# Mutating a nanobody against ATP synthase subunit delta

The starting design is a 123-residue nanobody (VHH) modelled against a mostly helical face of ATP synthase subunit delta from Legionellales. All structures here are computed, and every statement about binding comes from a prediction rather than a measurement.

Target sequence: MSQYLTMARPYAKALMGQAEQAQTTREWLLVLSTLKQAVQVQAMRSILDSPHYQDHQRESILLDVVAALPDLSDSFLKTVKDFVKVLSCNQRLAILPEIFQLYQSQLEKREGVVTAQVRSARALVDKEVASVKQYLNSTLSAQAQLELSVDASLIGGIVIQVGSWVLDGSVSNRLARLSESLRG

Starting design: QVQLQESGGGLVQPGGSLRLSCAASGDIAIIILVGWYRQAPGHQRELVAVKGNRIVLHYTESVKGRFTISRDNARKMVYLQMNSLKPEDTAVYYCNAFRISVRNYTVEAHEYWGQGTQVTVSS

Modelled complex:
Amino acid sequence: MSQYLTMARPYAKALMGQAEQAQTTREWLLVLSTLKQAVQVQAMRSILDSPHYQDHQRESILLDVVAALPDLSDSFLKTVKDFVKVLSCNQRLAILPEIFQLYQSQLEKREGVVTAQVRSARALVDKEVASVKQYLNSTLSAQAQLELSVDASLIGGIVIQVGSWVLDGSVSNRLARLSESLRG
Amino acid sequence: QVQLQESGGGLVQPGGSLRLSCAASGDIAIIILVGWYRQAPGHQRELVAVKGNRIVLHYTESVKGRFTISRDNARKMVYLQMNSLKPEDTAVYYCNAFRISVRNYTVEAHEYWGQGTQVTVSS
């Protein structure tokens, strides 16, 4: 396990607890993804690695990027400011990607959401997407969120991956009609 | 889908000025970072400037004090004002933008590049 993941775990756990009590779990997901992206930009990585920048300079830059996001209340933004300051003072801004990764994973587990990678021989229309989602919700006893892609080389028409499990539509009775219509 | 289009490049004498513009078009989303990069022949593309909402994150050392990045969020425009131009500023200049979107519990970061505009500084 990476040292960054180990350091990030208590922050992600504390954030999830606070976000659930304040009913801001989706807002924190958006903010953490934005902070993760900001610290991964080449220019910001140089700032994080340089001893010539002061903590308040790094904090101001990150908070400015967050301020571009719409529909965030002032009280929530104050909470974000406090979080960024804690990380900055502890010299842990570099672990924001790991904090996001762990926070997102925790949120998915709490919401009963499972992400499914769906590869199909052609783009699915809305009805077909709904059928796949309904099938997965029933089969996995969870709320499926689909990441769709087209792979014209698929002989079986559709392949669904959830974590390490691969579900080939050609071997599923409930997907047989859709899989057959995708075989061209 | 966002498209970026640069304009304002050209030929200028040393010491001169140019203003580059970058227009965003297509499906408009929240753009959290904007930037300018440049690439001279035979060199790697290098960062020139990056700006967030209101604060400039970075200028490369060779352009500090001479170049200014700005943005107009209402018009979806990004600018690079280039003063006191030198022959070493000769390059193709590229506009760059980042946006973040959230769909359900999935977050996507999208990076967009323009096609570039040539800036040539000659004696």

Numbering is sequential along each chain, without an antibody scheme. Target residues are labelled as such; all others belong to the nanobody.

In CDR1, Ile32 lies against target Thr34, Gln37 and Val65. In CDR2, the backbone of residues 53 to 55 hydrogen-bonds to target Asp64, while Leu57 meets target Ile61. CDR3 stretches from Phe98, on target Gln37 and Val41, to Tyr105, which hydrogen-bonds to target Glu111. Each step mutates the working design, the best one so far.

## Step 1

The short version for Ile30 to Leu, Ile32 to Ser and Ala109 to Gln: likely worse binding. These positions originally touch target Pro70, Val65 and Gln37, among others, but the variant cannot be placed reliably. Serine removes nonpolar surface and glutamine adds bulk; either could contribute.

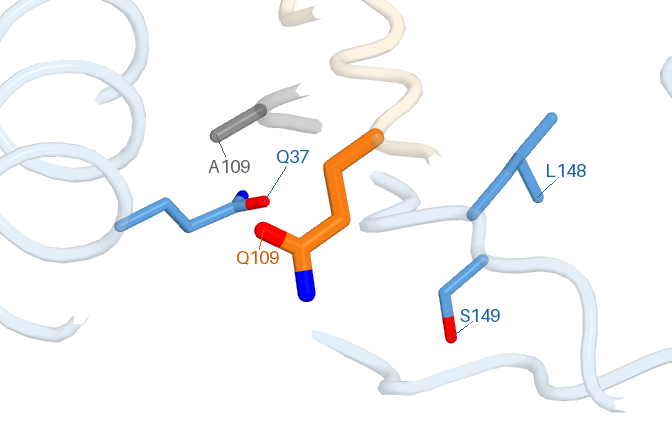
Ala109 to Gln near target Gln37, with the old side chain gray, the new one orange and target residues blue. In every panel, a dashed line is a polar contact in that particular model; the text follows the consensus of the predictions, so the two can differ.

## Step 2

For Ile32 to Leu, Ile55 to Thr, Tyr105 to Thr and Val107 to Ile, the model expects binding to fall. All four original residues contact the target, and the new pose is uncertain. Threonine is probably too short to replace the Tyr105 hydrogen bond to target Glu111, but no mutation can be singled out.

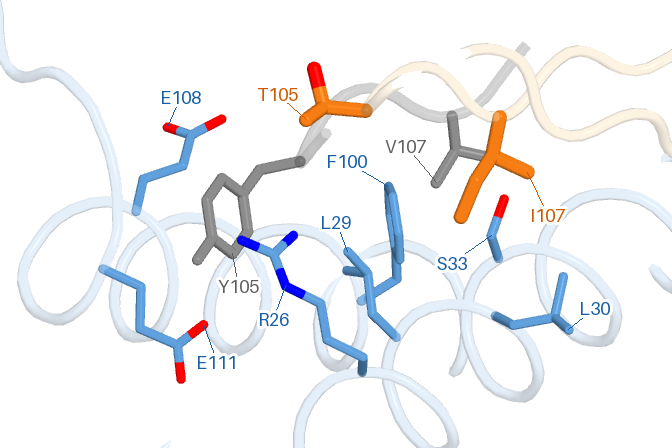
Val107 to Ile and Tyr105 to Thr, with target Arg26, Leu29, Phe100 and Glu111.

## Step 3

With Tyr105 to Gly, predicted binding deteriorates. No dependable pose remains. Glycine removes the side chain that lies against target Arg26, Leu107 and Glu111, and adds flexibility, so tyrosine plausibly helps anchor CDR3.

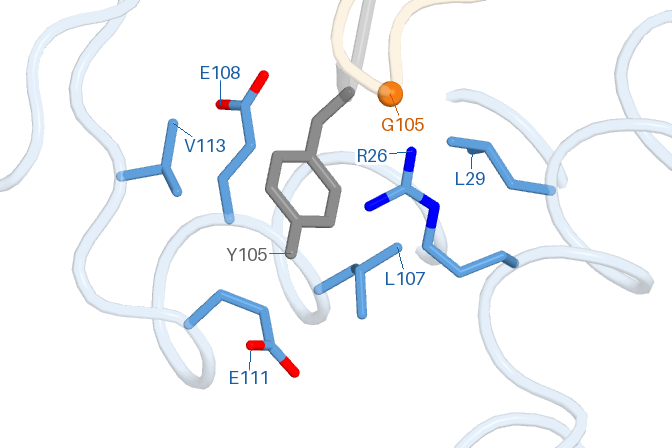
Tyr105 to Gly, overlaid on the earlier pose, near target Arg26, Leu107 and Glu111.

## Step 4

Ile32 to Thr, Asn53 to Lys and Tyr105 to Ile likely give much worse binding. Residues touching the target from all three loops change together, and the model finds no convincing arrangement. Nothing therefore shows whether Lys53 could pair with nearby target Asp64.

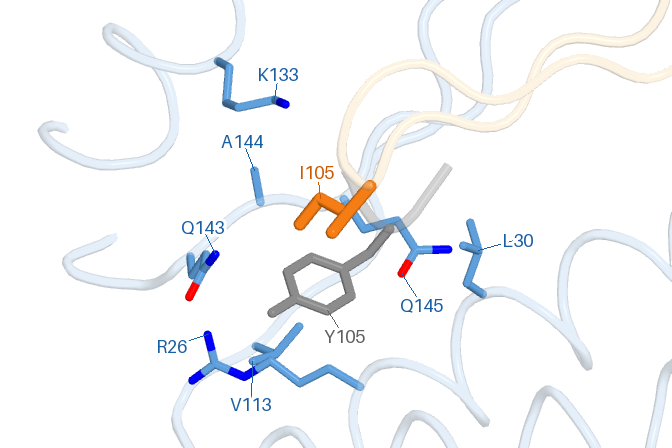
Tyr105 to Ile, with target Arg26, Leu30 and Val113.

## Step 5

For Leu57 to Ile, His58 to Gln, Tyr105 to Leu and Thr106 to Asn, the model expects binding to fall sharply. The original contacts include Leu57 with target Ile61 and His58 with target Ala43; the new ones cannot be trusted. Losing the tyrosine again may be part of the cost.

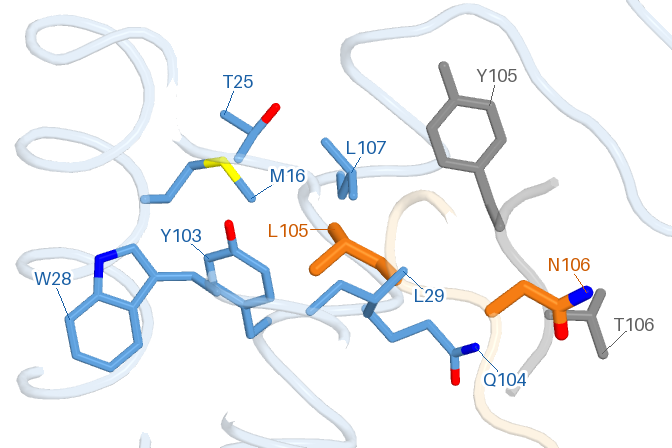
Tyr105 to Leu and Thr106 to Asn, overlaid on the earlier pose, near target Leu29, Gln104 and Leu107.

## Step 6

With Arg54 to Ser, predicted binding weakens. The variant has no well-defined placement. Arg54 bonds to target Asp64 through its backbone, which serine retains, so the contacts do not explain the loss. A positive charge near that acid may help.

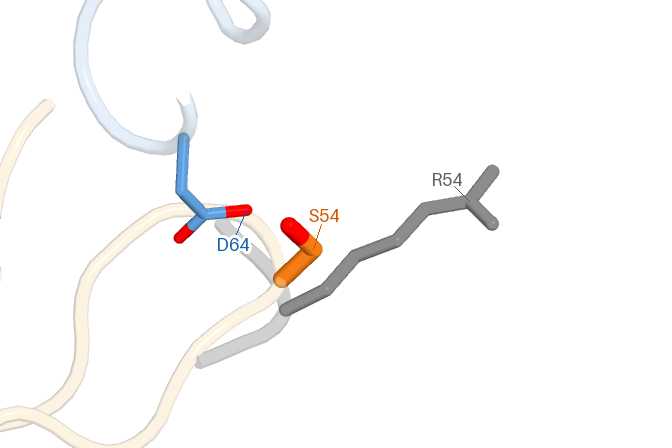
Arg54 to Ser, overlaid on the earlier pose, beside target Asp64.

## Step 7

The short version for Ile32 to Phe, Asn53 to Met and Thr106 to Leu: likely much better binding. The pose shifts. Phe32 keeps target Val65 and trades target Thr34 and Gln37 for the nonpolar Ala38 and Val41. Met53 gives up a backbone hydrogen bond but reaches target Val65, and Leu106 meets target Leu146, where threonine had only marginal contacts elsewhere. Arg54 exchanges its backbone bond for a hydrogen bond to target Ser60 and a salt bridge with target Asp64.

Better burial of hydrophobic surface is a reasonable explanation, though the credit cannot be divided. All three mutations enter the working design.

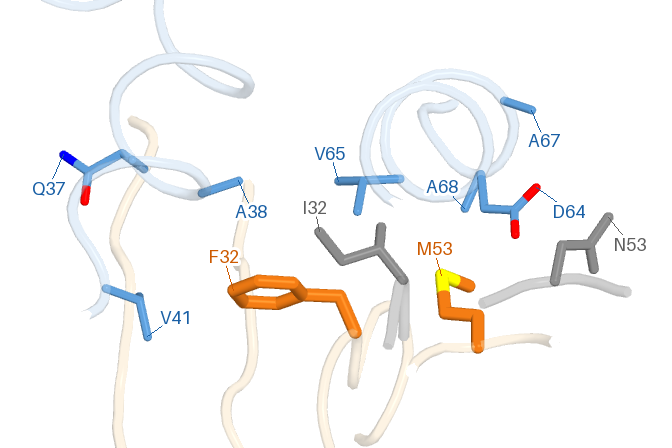
Ile32 to Phe and Asn53 to Met, with target Ala38, Val41, Asp64 and Val65.

## Step 8

For Ile55 to Tyr, Asn104 to Arg and Val107 to Leu, the model expects a steep fall in binding. In the working design, Ile55 touches target Gln57 and Ile61, Asn104 has no stable partner, and Val107 rests on target Ser33, Thr34 and Gln37. Larger side chains may crowd these sites, but the pose is too uncertain to tell.

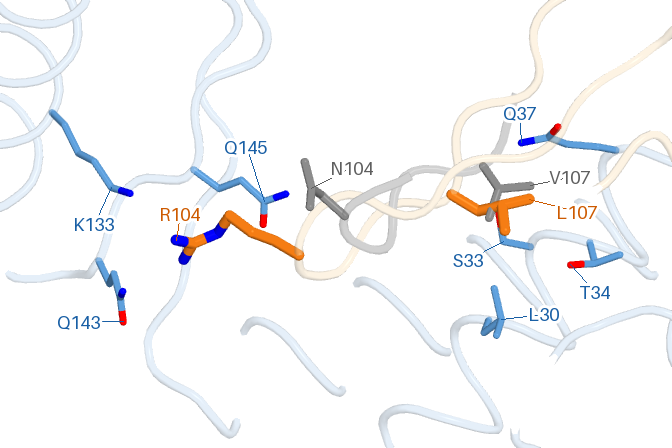
Val107 to Leu and Asn104 to Arg, with target Ser33, Thr34 and Gln37.

## Step 9

With Gly52 to Ile, predicted binding declines. Isoleucine reaches target Ala43 and Ile61, where glycine had no steady contact, but the pose moves and Ile100 leaves target Gln37. The branched side chain may strain the loop or displace the binder, outweighing its new contacts.

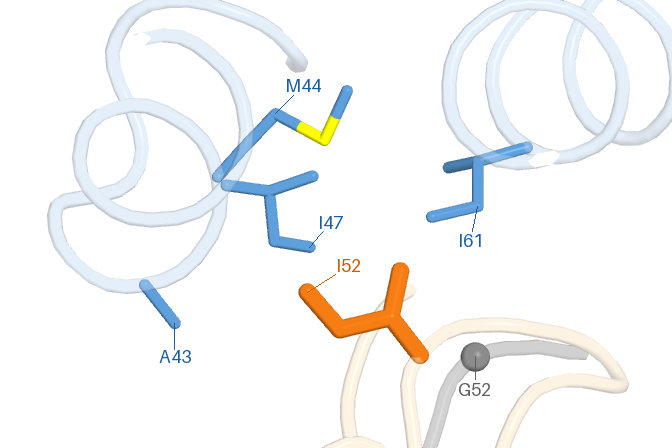
Gly52 to Ile, with target Ala43, Met44, Ile47 and Ile61.

## Step 10

The short version for Phe32 to Tyr: likely no real change. The ring keeps target Val65 but loses target Ala38 and Val41. In the shifted pose, Leu33 gains target Met44 and Met53 bonds through its backbone to target Asp64, which may compensate. Phe32 stays.

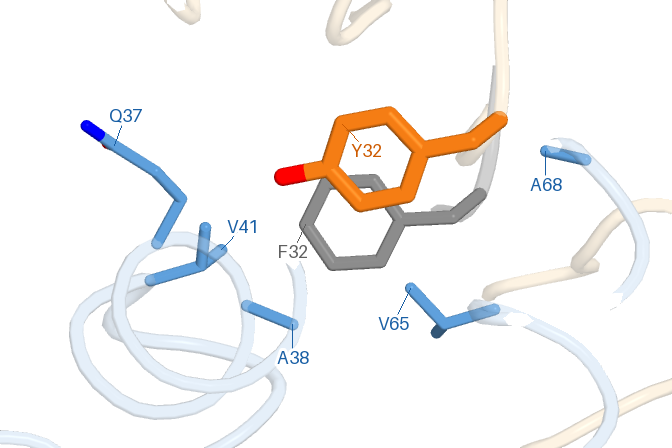
Phe32 to Tyr, with target Ala38, Val41 and Val65.

## Step 11

For Arg54 to Ser, Leu57 to Asp, His58 to Tyr and Phe98 to Ile, the model expects binding to drop sharply. Ser54 hydrogen-bonds to target Asp64 but cannot form the salt bridge. Asp57 loses leucine's contacts with target Ile47 and Ile61 and its backbone bond to target Tyr53. Tyr58 picks up target Ile47 and Tyr53, and Ile98 keeps target Val41. A charge beside that hydrophobic patch is a plausible, unisolated cause.

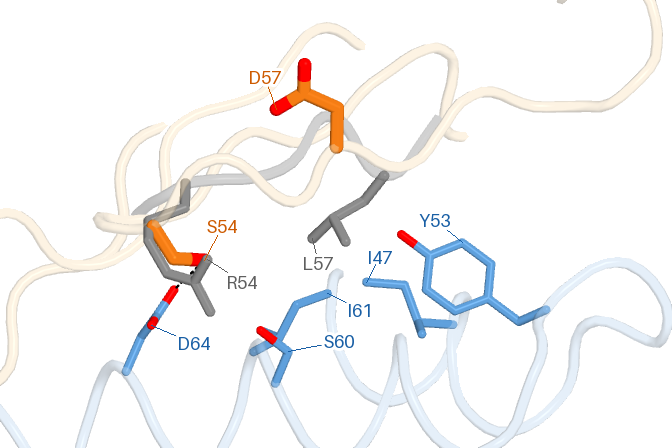
Arg54 to Ser and Leu57 to Asp, with target Ile47, Tyr53, Ile61 and Asp64.

## Step 12

With Phe32 to Val, Ile55 to Arg and Leu57 to Phe, predicted binding deteriorates. The binder shifts, and Val32 lacks the ring's contacts with target Ala38 and Val41. Arg55 hydrogen-bonds to target Ser60, while Phe57 leaves target Ile47 and Tyr53 for Ser60 and Asp64. Trading nonpolar contacts for polar neighbors appears unfavorable here.

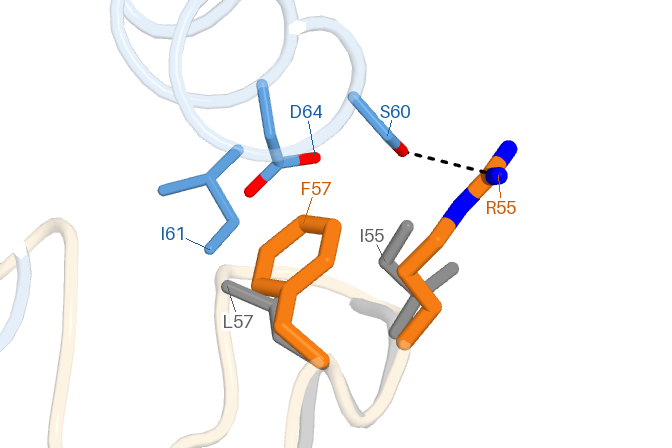
Leu57 to Phe and Ile55 to Arg near target Ser60, Ile61 and Asp64, with the old binder overlaid on the new pose.

## Step 13

Leu33 to Tyr, Arg54 to Asn, Leu57 to Phe and Phe98 to Lys likely give far worse binding. No reliable complex emerges. Asparagine cannot keep the salt bridge to target Asp64, and lysine puts a charge where Phe98 covers target Val41; both could be costly.

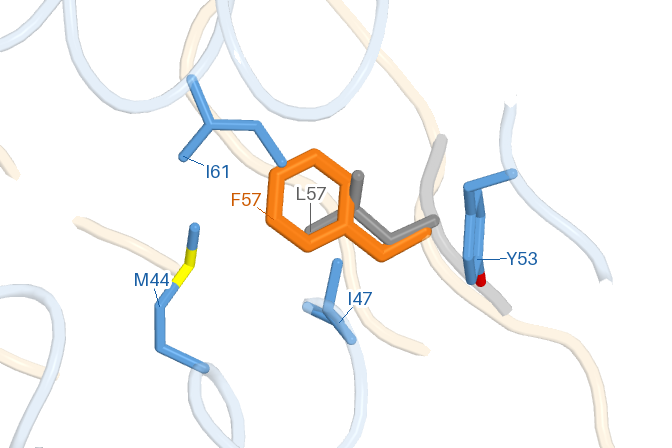
Leu57 to Phe, overlaid on the earlier pose, near target Ile47, Tyr53 and Ile61.

## Step 14

For Leu33 to Ala, Val102 to His, Arg103 to Asn and Leu106 to Gly, the model expects a large fall in binding. The mutations replace side chains touching target Leu30, Leu146 and the Leu124 backbone, and the placement becomes unclear. CDR3 may lose too much of its hold at once.

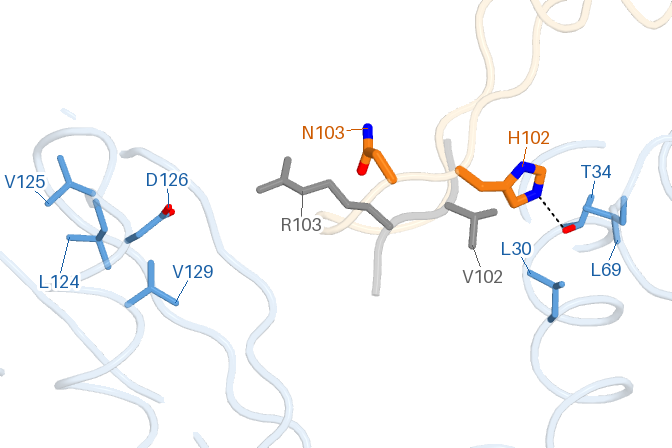
Val102 to His and Arg103 to Asn, with target Leu30, Leu69 and Leu124.

## Step 15

With Arg54 to Lys, His58 to Tyr and Leu106 to Val, predicted binding worsens. In a shifted pose, Tyr58 gains target Ile47, and Val106 adds target Val129 and Leu148. However, Lys54 only grazes target Asp64, Phe32 loses target Val41 and Met53 loses target Val65. These contacts do not identify a single cause.

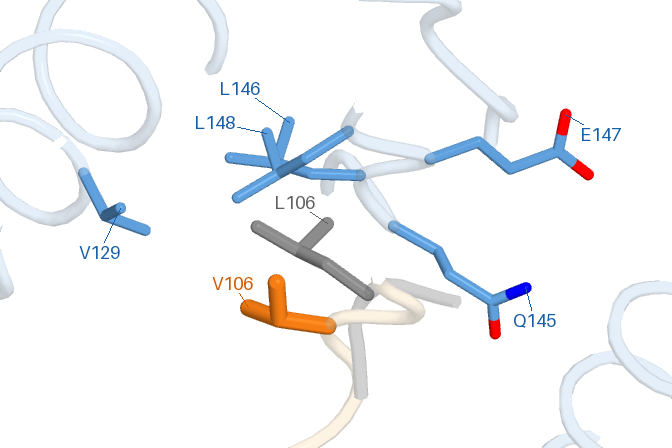
Leu106 to Val, with target Val129, Leu146 and Leu148.

## Step 16

The short version for Arg54 to Lys alone: likely better binding. Arginine's salt bridge and its bond to target Ser60 give way to a backbone hydrogen bond with target Asp64. As the pose shifts, Met53 also bonds to that acid and Leu33 gains target Met44, although Phe32 loses target Val41. Lysine may let the backbone approach while preserving the charge that serine lacked. It is carried forward, and the loss in step 15 evidently depends on the accompanying mutations.

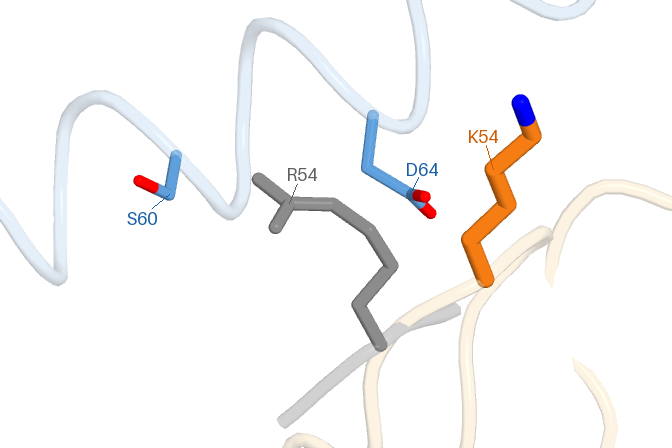
Arg54 to Lys, with target Ser60 and Asp64.

## Step 17

For His58 to Ile, Ser101 to Met, Val107 to Ala and His110 to Tyr, the model expects binding to rise. Ile58 keeps target Ile47 but drops a hydrogen bond to target Tyr53. Ala107 retains target Ser33 and Thr34 while releasing target Gln37. Positions 101 and 110 make no steady contact before or after. The contacts do not explain the gain, and all four mutations join the working design.

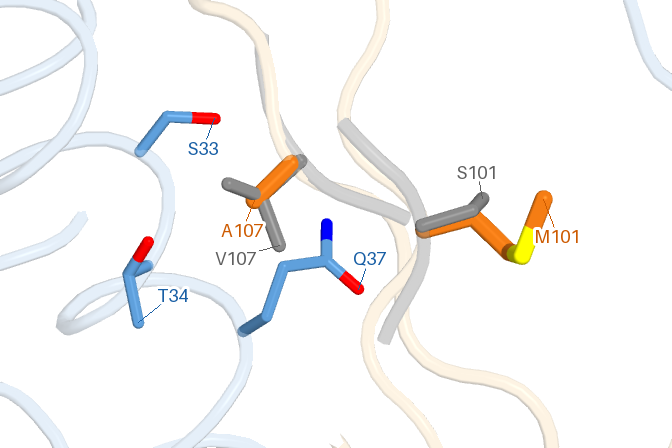
Val107 to Ala and Ser101 to Met near target Ser33, Thr34 and Gln37, with the old binder overlaid on the new pose.

## Step 18

With Lys54 to Arg, Leu57 to Pro, Asn104 to Asp and Ala107 to Phe, predicted binding deteriorates greatly. The pose moves. Arg54 keeps the backbone bond to target Asp64, and Asp104 finds no partner. Pro57, which has no backbone NH, loses target Ile47, Ile61 and the bond to target Tyr53. Phe107 loses the backbone bond to target Ser33. The proline and the bulky ring may both disrupt close backbone contact.

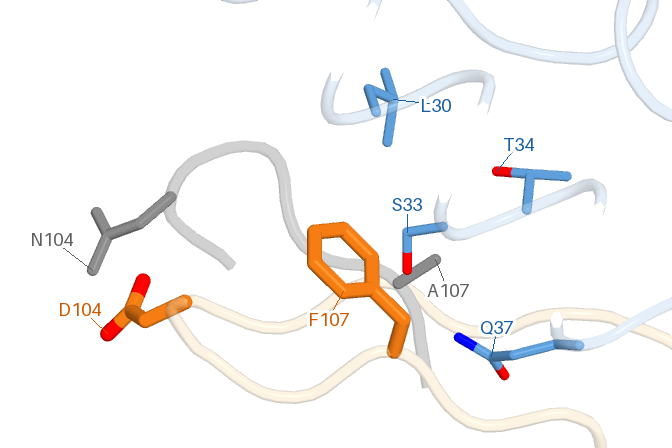
Ala107 to Phe and Asn104 to Asp, with target Leu30, Ser33, Thr34 and Gln37.

## The final design

The best design comes from step 17 and combines the mutations of steps 7, 16 and 17. It is predicted to bind far better than the start, with a confidently modelled interface.

Final sequence: QVQLQESGGGLVQPGGSLRLSCAASGDIAIIFLVGWYRQAPGHQRELVAVKGMKIVLIYTESVKGRFTISRDNARKMVYLQMNSLKPEDTAVYYCNAFRIMVRNYLAEAYEYWGQGTQVTVSS

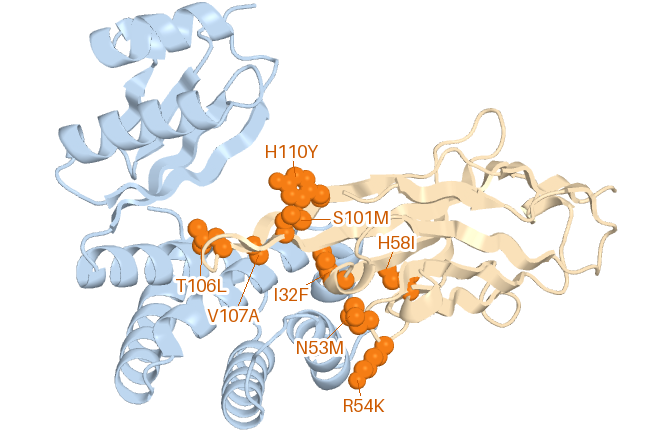
The final complex, with the target pale blue, the binder pale orange and side chains that differ from the start as orange spheres.

## What the target favors

The predictions favor hydrophobic side chains supported by backbone hydrogen bonds. An aromatic ring at position 32 covers target Val65, with Leu33 and Phe98 on target Val41. In CDR2, Leu57 and Ile58 cover target Ile47, while the backbones of Met53 and Lys54 bond to target Asp64. At position 54, lysine is preferred to arginine, and arginine to serine.

In CDR3, Val102, Tyr105 and Leu106 lie against a patch formed by target Leu29, Leu30 and Phe100. Small residues at 107 and 109 accompany backbone bonds to target Ser33 and Gln37.

Single mutations argue against isoleucine at 52, serine at 54 and glycine at 105. Combined mutations suggest, less firmly, avoiding small residues at 32, charge or proline at 57, charge at 98 and bulk at 107.